# Fitting a helical minibinder to a thioredoxin family protein

How does a binder cover a surface where greasy side chains sit among positive charges and exposed backbone groups? Burying the nonpolar parts is favorable, but polar groups that lose their water generally need new partners. That was the problem a thioredoxin family protein from Ignavibacteria posed for this 94-residue minibinder.

Target sequence: MYFNISSHQDYSKFISENKFAVVYFSSDDCNVCKVFRPKLAEFLEKNYPSFKLAYLNTEVLKEIAAQLNVFTIPTILFFIDGKEQIRKARFVNFLELHEELERIFNLV

Starting binder: PFDLYDKLQKFYKFLEEKIEEFGLDVNDEEIKDYMFRIADEVIGRFEEYIENHDDDDDDDDDDEEYEEKLMEYFDEYYDRFDDFLKRLKKKRNQ

Every structure and every effect on binding here came from a prediction model's assessment of the interface, and none was measured.

At the start, Tyr5 on binder helix 1 lay against the target's Val35, Phe36, Lys39, Phe91 and Phe94. On helix 2, the binder's own Phe36 met target Val32, Pro74 and Arg90. Binder Glu29 and Asp33 formed salt bridges with that arginine, while Asp40 hydrogen-bonded to the target backbone at Asn31 and Val32. Each mutant was made from the best design so far, called the baseline, and compared with it.

## The nonpolar faces of helices 1 and 2

F36D with I43S, both on helix 2, gave a poorer predicted binder. Asp36 gained a salt bridge to target Arg90 but gave up the ring's contacts with Val32 and Pro74, and Ser43 kept target Asn31 while losing Val32 and Val35. The new charge pair probably could not repay the lost nonpolar contact, and the starting design stayed the baseline.

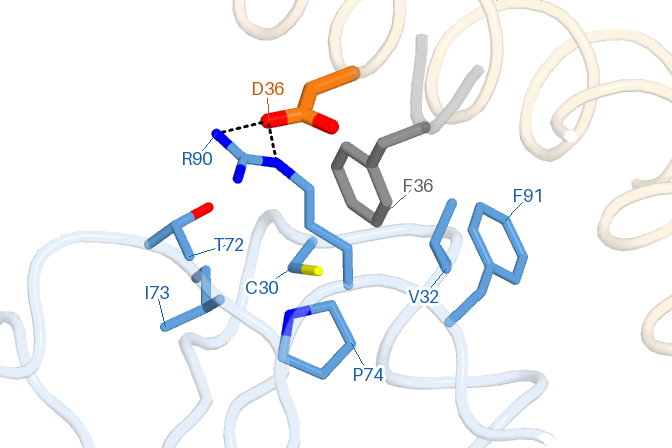
F36D near target Val32, Pro74 and Arg90, with the old side chain gray, the new one orange and target residues blue. The close-ups each come from a single predicted structure, whose polar contacts are dashed; the text goes by what most predictions agree on, which may be fewer bonds.

The mutant combining Y5F, Y12V and E47F was more likely to bind, by the model. On helix 1, Phe5 lost the tyrosine's hydrogen bond to the target Val92 backbone and its contact with Phe91, while Val12 still reached Phe91. On helix 2, Glu47 had only grazed target Val35, whereas Phe47 rested against Asn31 and Lys34. Extra buried surface may have helped, though no single replacement could be credited. All three entered the baseline.

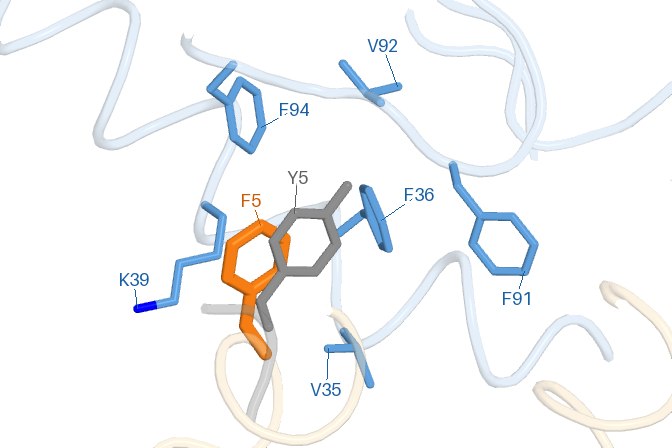
Y5F among target Val35, Phe36, Lys39, Val92 and Phe94.

Making L8I, V12L and D33E together left predicted binding about level, so none was kept. Ile8 lost the leucine's hold on target Val32, Val35 and Phe36, while Leu12 still met Phe91 and Glu33 still paired with Arg90. Binder Ile43 picked up both target valines, perhaps offsetting the loss on helix 1.

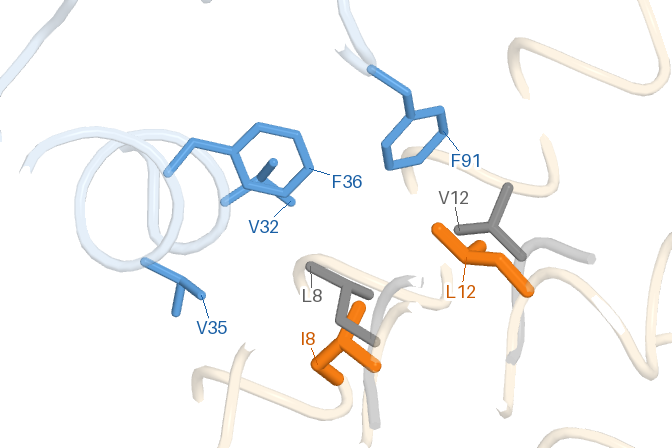
L8I and V12L beside target Val32, Val35, Phe36 and Phe91.

## Helix 2 along target Asn31 and Val32

With D40E and F47Q, the model judged binding less likely. Glu40 kept the hydrogen bonds to the target backbone and reached Cys30, but lost the bond to the Asn31 side chain. Gln47 merely brushed the target where the phenyl ring had covered Asn31 and Lys34. Either loss could have been responsible.

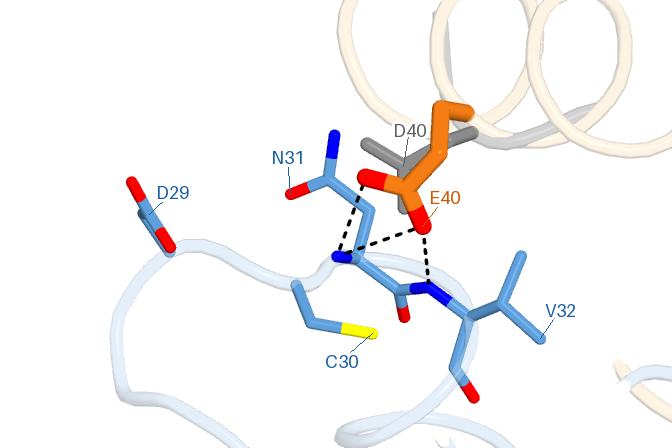
D40E next to target Asp29, Cys30, Asn31 and Val32.

V12Y plus F36W produced a poorer predicted binder. Tyr12 touched target Phe91, as valine had. Trp36 made a hydrogen bond to the target Ile73 backbone and stayed against Arg90, but no longer met Val32, Pro74 or Phe91. The bulkier indole seemed to fit this nonpolar patch less well.

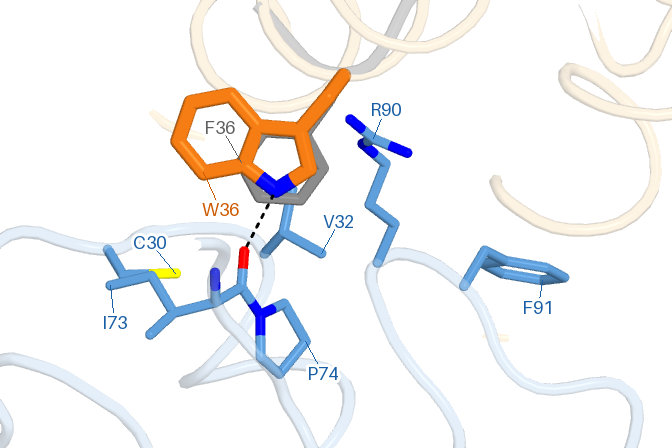
F36W with target Val32, Ile73, Pro74, Arg90 and Phe91.

The D33S and D40L mutant was far less likely to bind, by the model, which could not place it on the target with confidence. In the baseline, Asp33 had paired with target Arg90 and Asp40 had hydrogen-bonded to Asn31 and Val32. Serine has no charge and a leucine side chain cannot accept hydrogen bonds, so the pair plausibly removed polar anchors on both sides of the site.

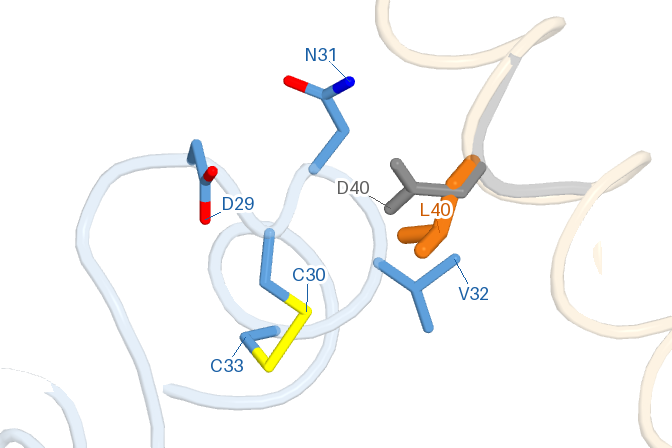
D40L, laid onto the baseline's pose, near target Cys30, Asn31, Val32 and Cys33.

A39I and G44H together lowered the modelled likelihood of binding. Ala39 had touched target Phe91, and Gly44 had skimmed Asn31. The mutant sat differently on the target, with Ile39 against Val35 and His44 lacking a stable partner. Added bulk on this face of helix 2 may have prevented the original close approach.

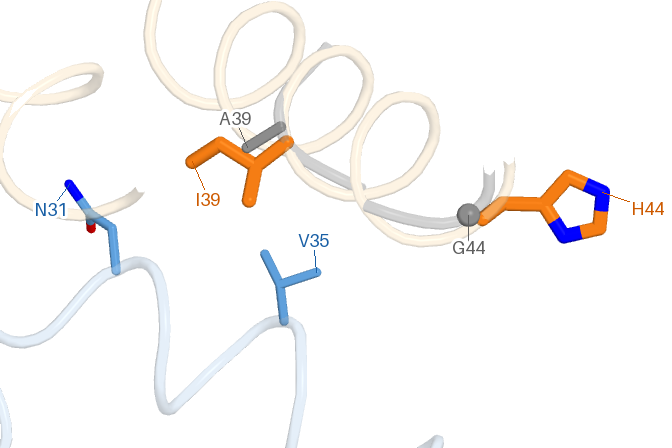
A39I and G44H near target Asn31 and Val35, with the old binder laid onto the new pose.

## Around target Arg90 and Phe91

Pairing F36M with N93G made no appreciable difference to predicted binding, and the baseline stood. Met36 reached the same target residues as the ring had (Val32, Pro74, Arg90 and Phe91), suggesting that a flexible nonpolar chain could do the same job. Binder position 93, on helix 3, had no lasting target contact before or after.

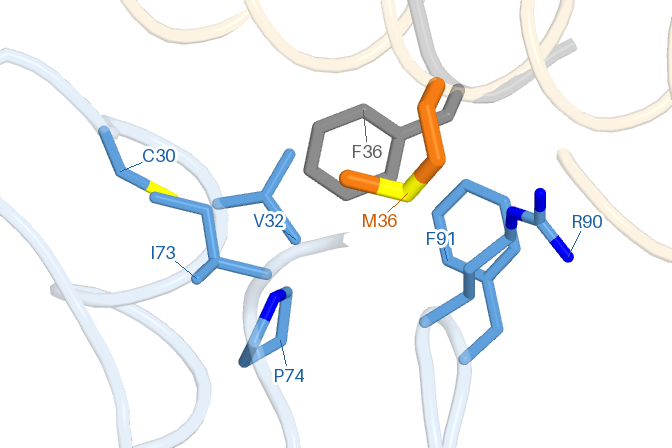
F36M among target Val32, Pro74, Arg90 and Phe91.

L4A with K32L was about as likely to bind as the baseline, by the model, and was not carried forward. Leu32 stayed against target Arg90 without the lysine's nearby positive charge, while Ala4 on helix 1 lost most of the contact with target Val35. A gain and a loss may have cancelled, or neither may have mattered much.

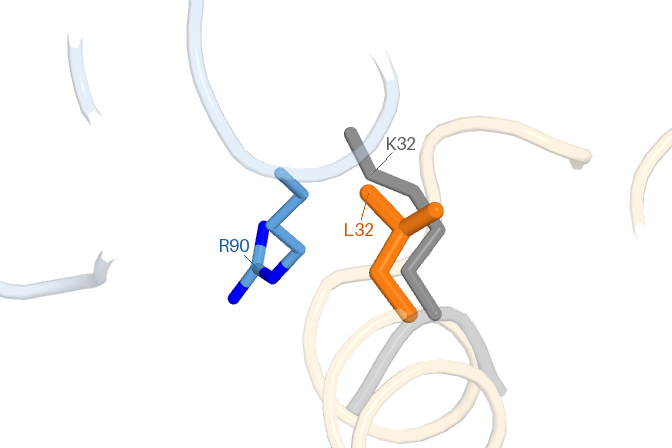
K32L beside target Arg90.

A double tryptophan mutant, F5W and F36W, came out as a poorer predicted binder. Trp5 kept the same target neighbors as Phe5. Trp36 again bonded to the target Ile73 backbone and again lost Val32 and Pro74. That repetition cast suspicion on position 36, although F36W was never tested alone.

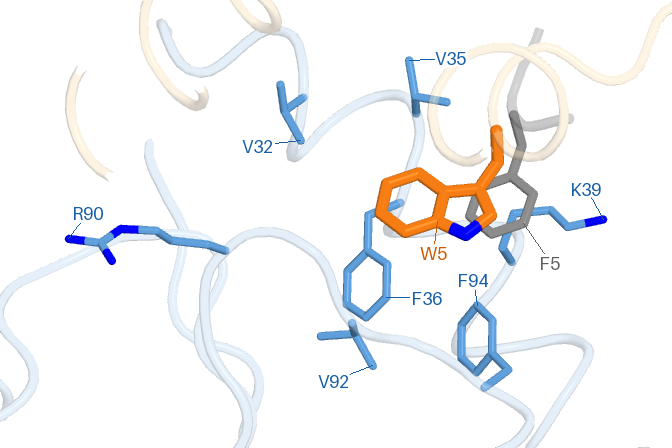
F5W with target Val35, Phe36, Lys39 and Phe94.

Predicted binding held steady with V12Y and E29Y, and neither was adopted. Tyr12 maintained contact with target Phe91, while Tyr29 gave up the glutamate's salt bridge to Arg90 and found no steady substitute. That bridge therefore looked dispensable, at least while binder Asp33 still paired with the arginine.

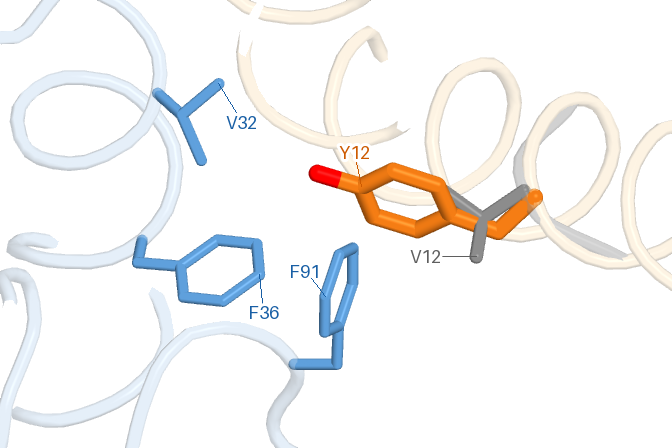
V12Y near target Val32, Phe36 and Phe91.

F36M returned alongside F81L, giving a comparable predicted binder and leaving the baseline unchanged. Met36 touched target Val32, Arg90 and Phe91 but not Pro74, so the proline contact appeared optional. Position 81 on binder helix 3 did not engage the target as either phenylalanine or leucine.

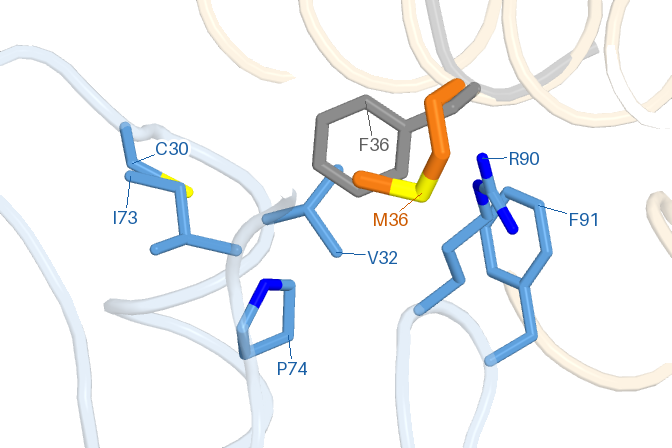
F36M beside target Val32, Ile73, Pro74, Arg90 and Phe91.

## The target helix from Asn31 to Lys39

I43A and F47L made the design less likely to bind, by the model. Ala43 still touched target Asn31, while Leu47 kept Lys34 and traded Asn31 for Val35. Farther away, binder Leu8 lost target Phe36 and binder Met35 lost Phe91, so trimming these helix 2 side chains may have loosened the wider fit.

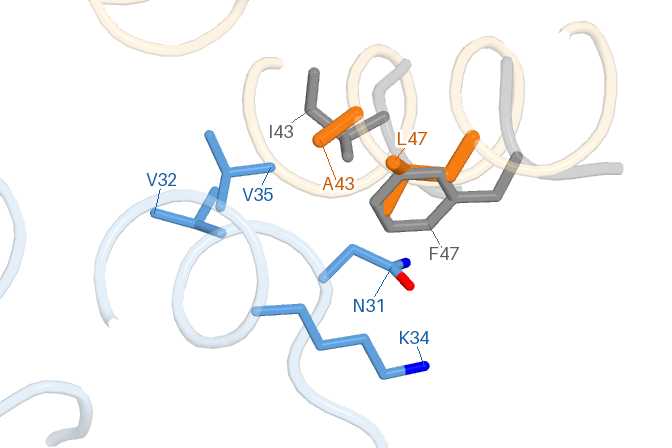
F47L and I43A along target Asn31, Val32, Lys34 and Val35.

Combining F5L with G44S yielded a poorer predicted binder. Leu5 retained target Val35, Phe36 and Lys39 but fell short of Phe94. Ser44 only skimmed target Asn31, as glycine had, yet binder Asp40 lost its own backbone's hydrogen bond to that residue and Phe47 lost touch with it. Either the missing ring or crowding on helix 2 could explain the result.

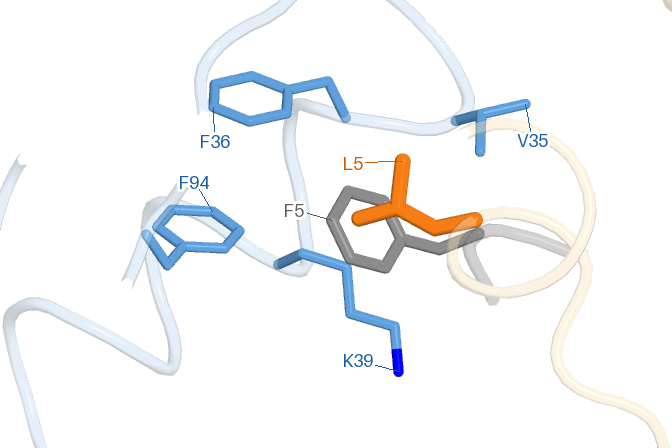
F5L among target Val35, Phe36, Lys39 and Phe94.

For F5M with A39R, the model rated binding far less likely. It found no reliable arrangement of the complex, so there were no new contacts to interpret. The replacements removed the ring that had met target Phe36 and Phe94, and put a long cation where alanine had sat against Phe91. Arginine was plausibly hard to accommodate so close to a nonpolar surface.

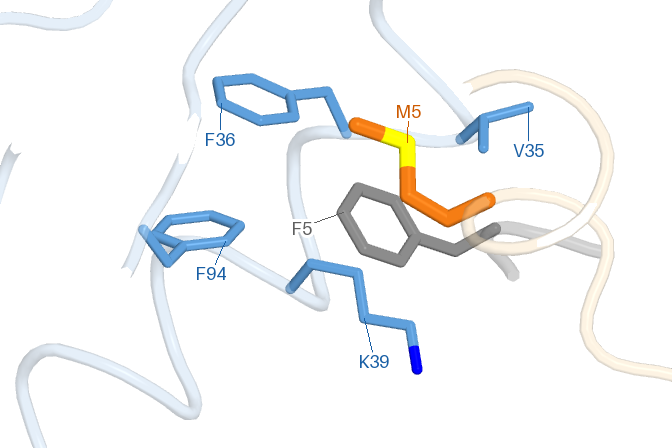
F5M with target Val35, Phe36, Lys39 and Phe94.

## Helix 2 between target Arg90 and Asn31

K32Q together with F36M gave a better predicted binder, which became the baseline. Gln32 lay against target Arg90 without the lysine's like charge, and Met36 covered Val32, Arg90 and Phe91, though not Pro74. Relief of repulsion was a reasonable explanation, since earlier Met36 mutants had made little difference. However, the mutant containing K32L had also removed that charge without a gain, so the credit stayed with the pair.

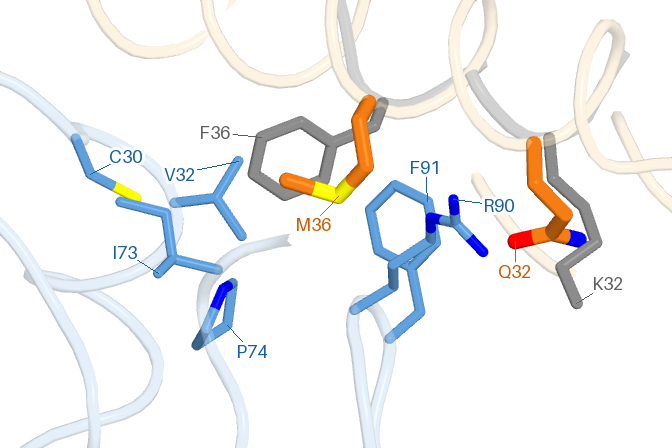
F36M and K32Q near target Val32, Pro74, Arg90 and Phe91.

The triple replacement F5I, Q32E and D40E was a far poorer predicted binder than this new baseline. Ile5 kept target Val35 and Lys39 but lost Phe36 and Phe94. Glu32 formed a salt bridge to target Arg90 as binder Glu29 lost its own, and Glu40 again lacked the hydrogen bond to the Asn31 side chain. Lost aromatic contact and altered polar geometry probably added up, with little gained from swapping salt bridges.

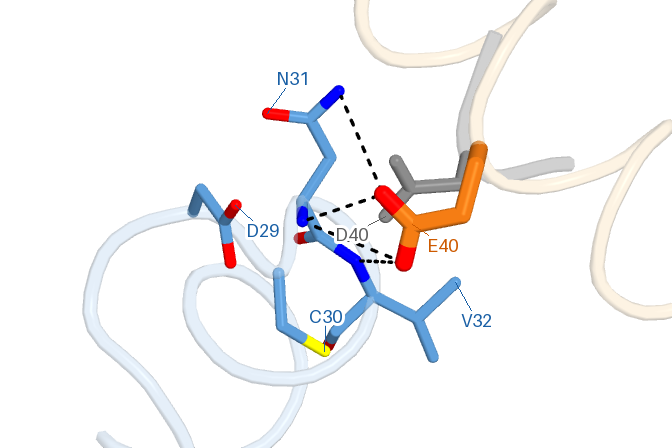
D40E beside target Asp29, Cys30, Asn31 and Val32.

## The whole interface

The best design carried Y5F, Y12V, K32Q, F36M and E47F. It was a far better predicted binder than the start, and its interface was modelled with confidence.

Final binder: PFDLFDKLQKFVKFLEEKIEEFGLDVNDEEIQDYMMRIADEVIGRFFEYIENHDDDDDDDDDDEEYEEKLMEYFDEYYDRFDDFLKRLKKKRNQ

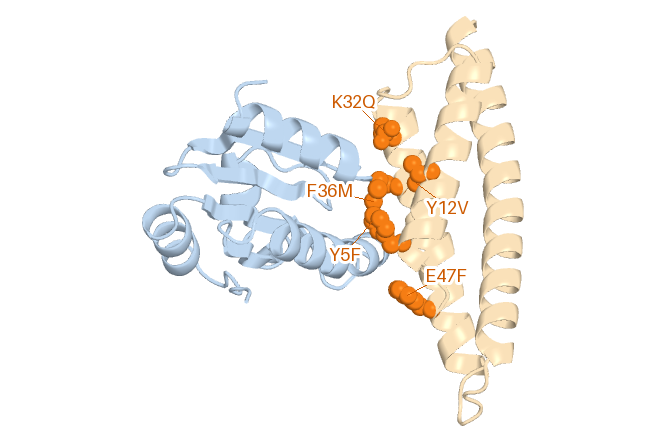
The final complex, with the target pale blue, the binder pale orange and side chains that differ from the start as orange spheres.

Because replacements always came in groups, the preferences at single positions were inferences. The predictions favored phenylalanine at binder position 5, reaching target Phe36 and Phe94, and methionine or phenylalanine at binder position 36, covering target Val32, Arg90 and Phe91. They favored aspartate at 40 for hydrogen bonds to target Asn31 and Val32, supported by small binder residues at 39 and 44 and the larger nonpolar Ile43 and Phe47. Near target Arg90, the preferred design offered an acid at 33 and neutral glutamine at 32. Binder positions 12 and 29 were more forgiving.

The choices to avoid, by the model, were nonaromatic residues at binder position 5, aspartate or tryptophan at 36, glutamate or leucine at 40, added bulk at 39 or 44, and smaller side chains at 43 and 47. Mutants that gained a salt bridge or hydrogen bond while giving up nonpolar contact at position 5 or 36 were consistently poorer predicted binders.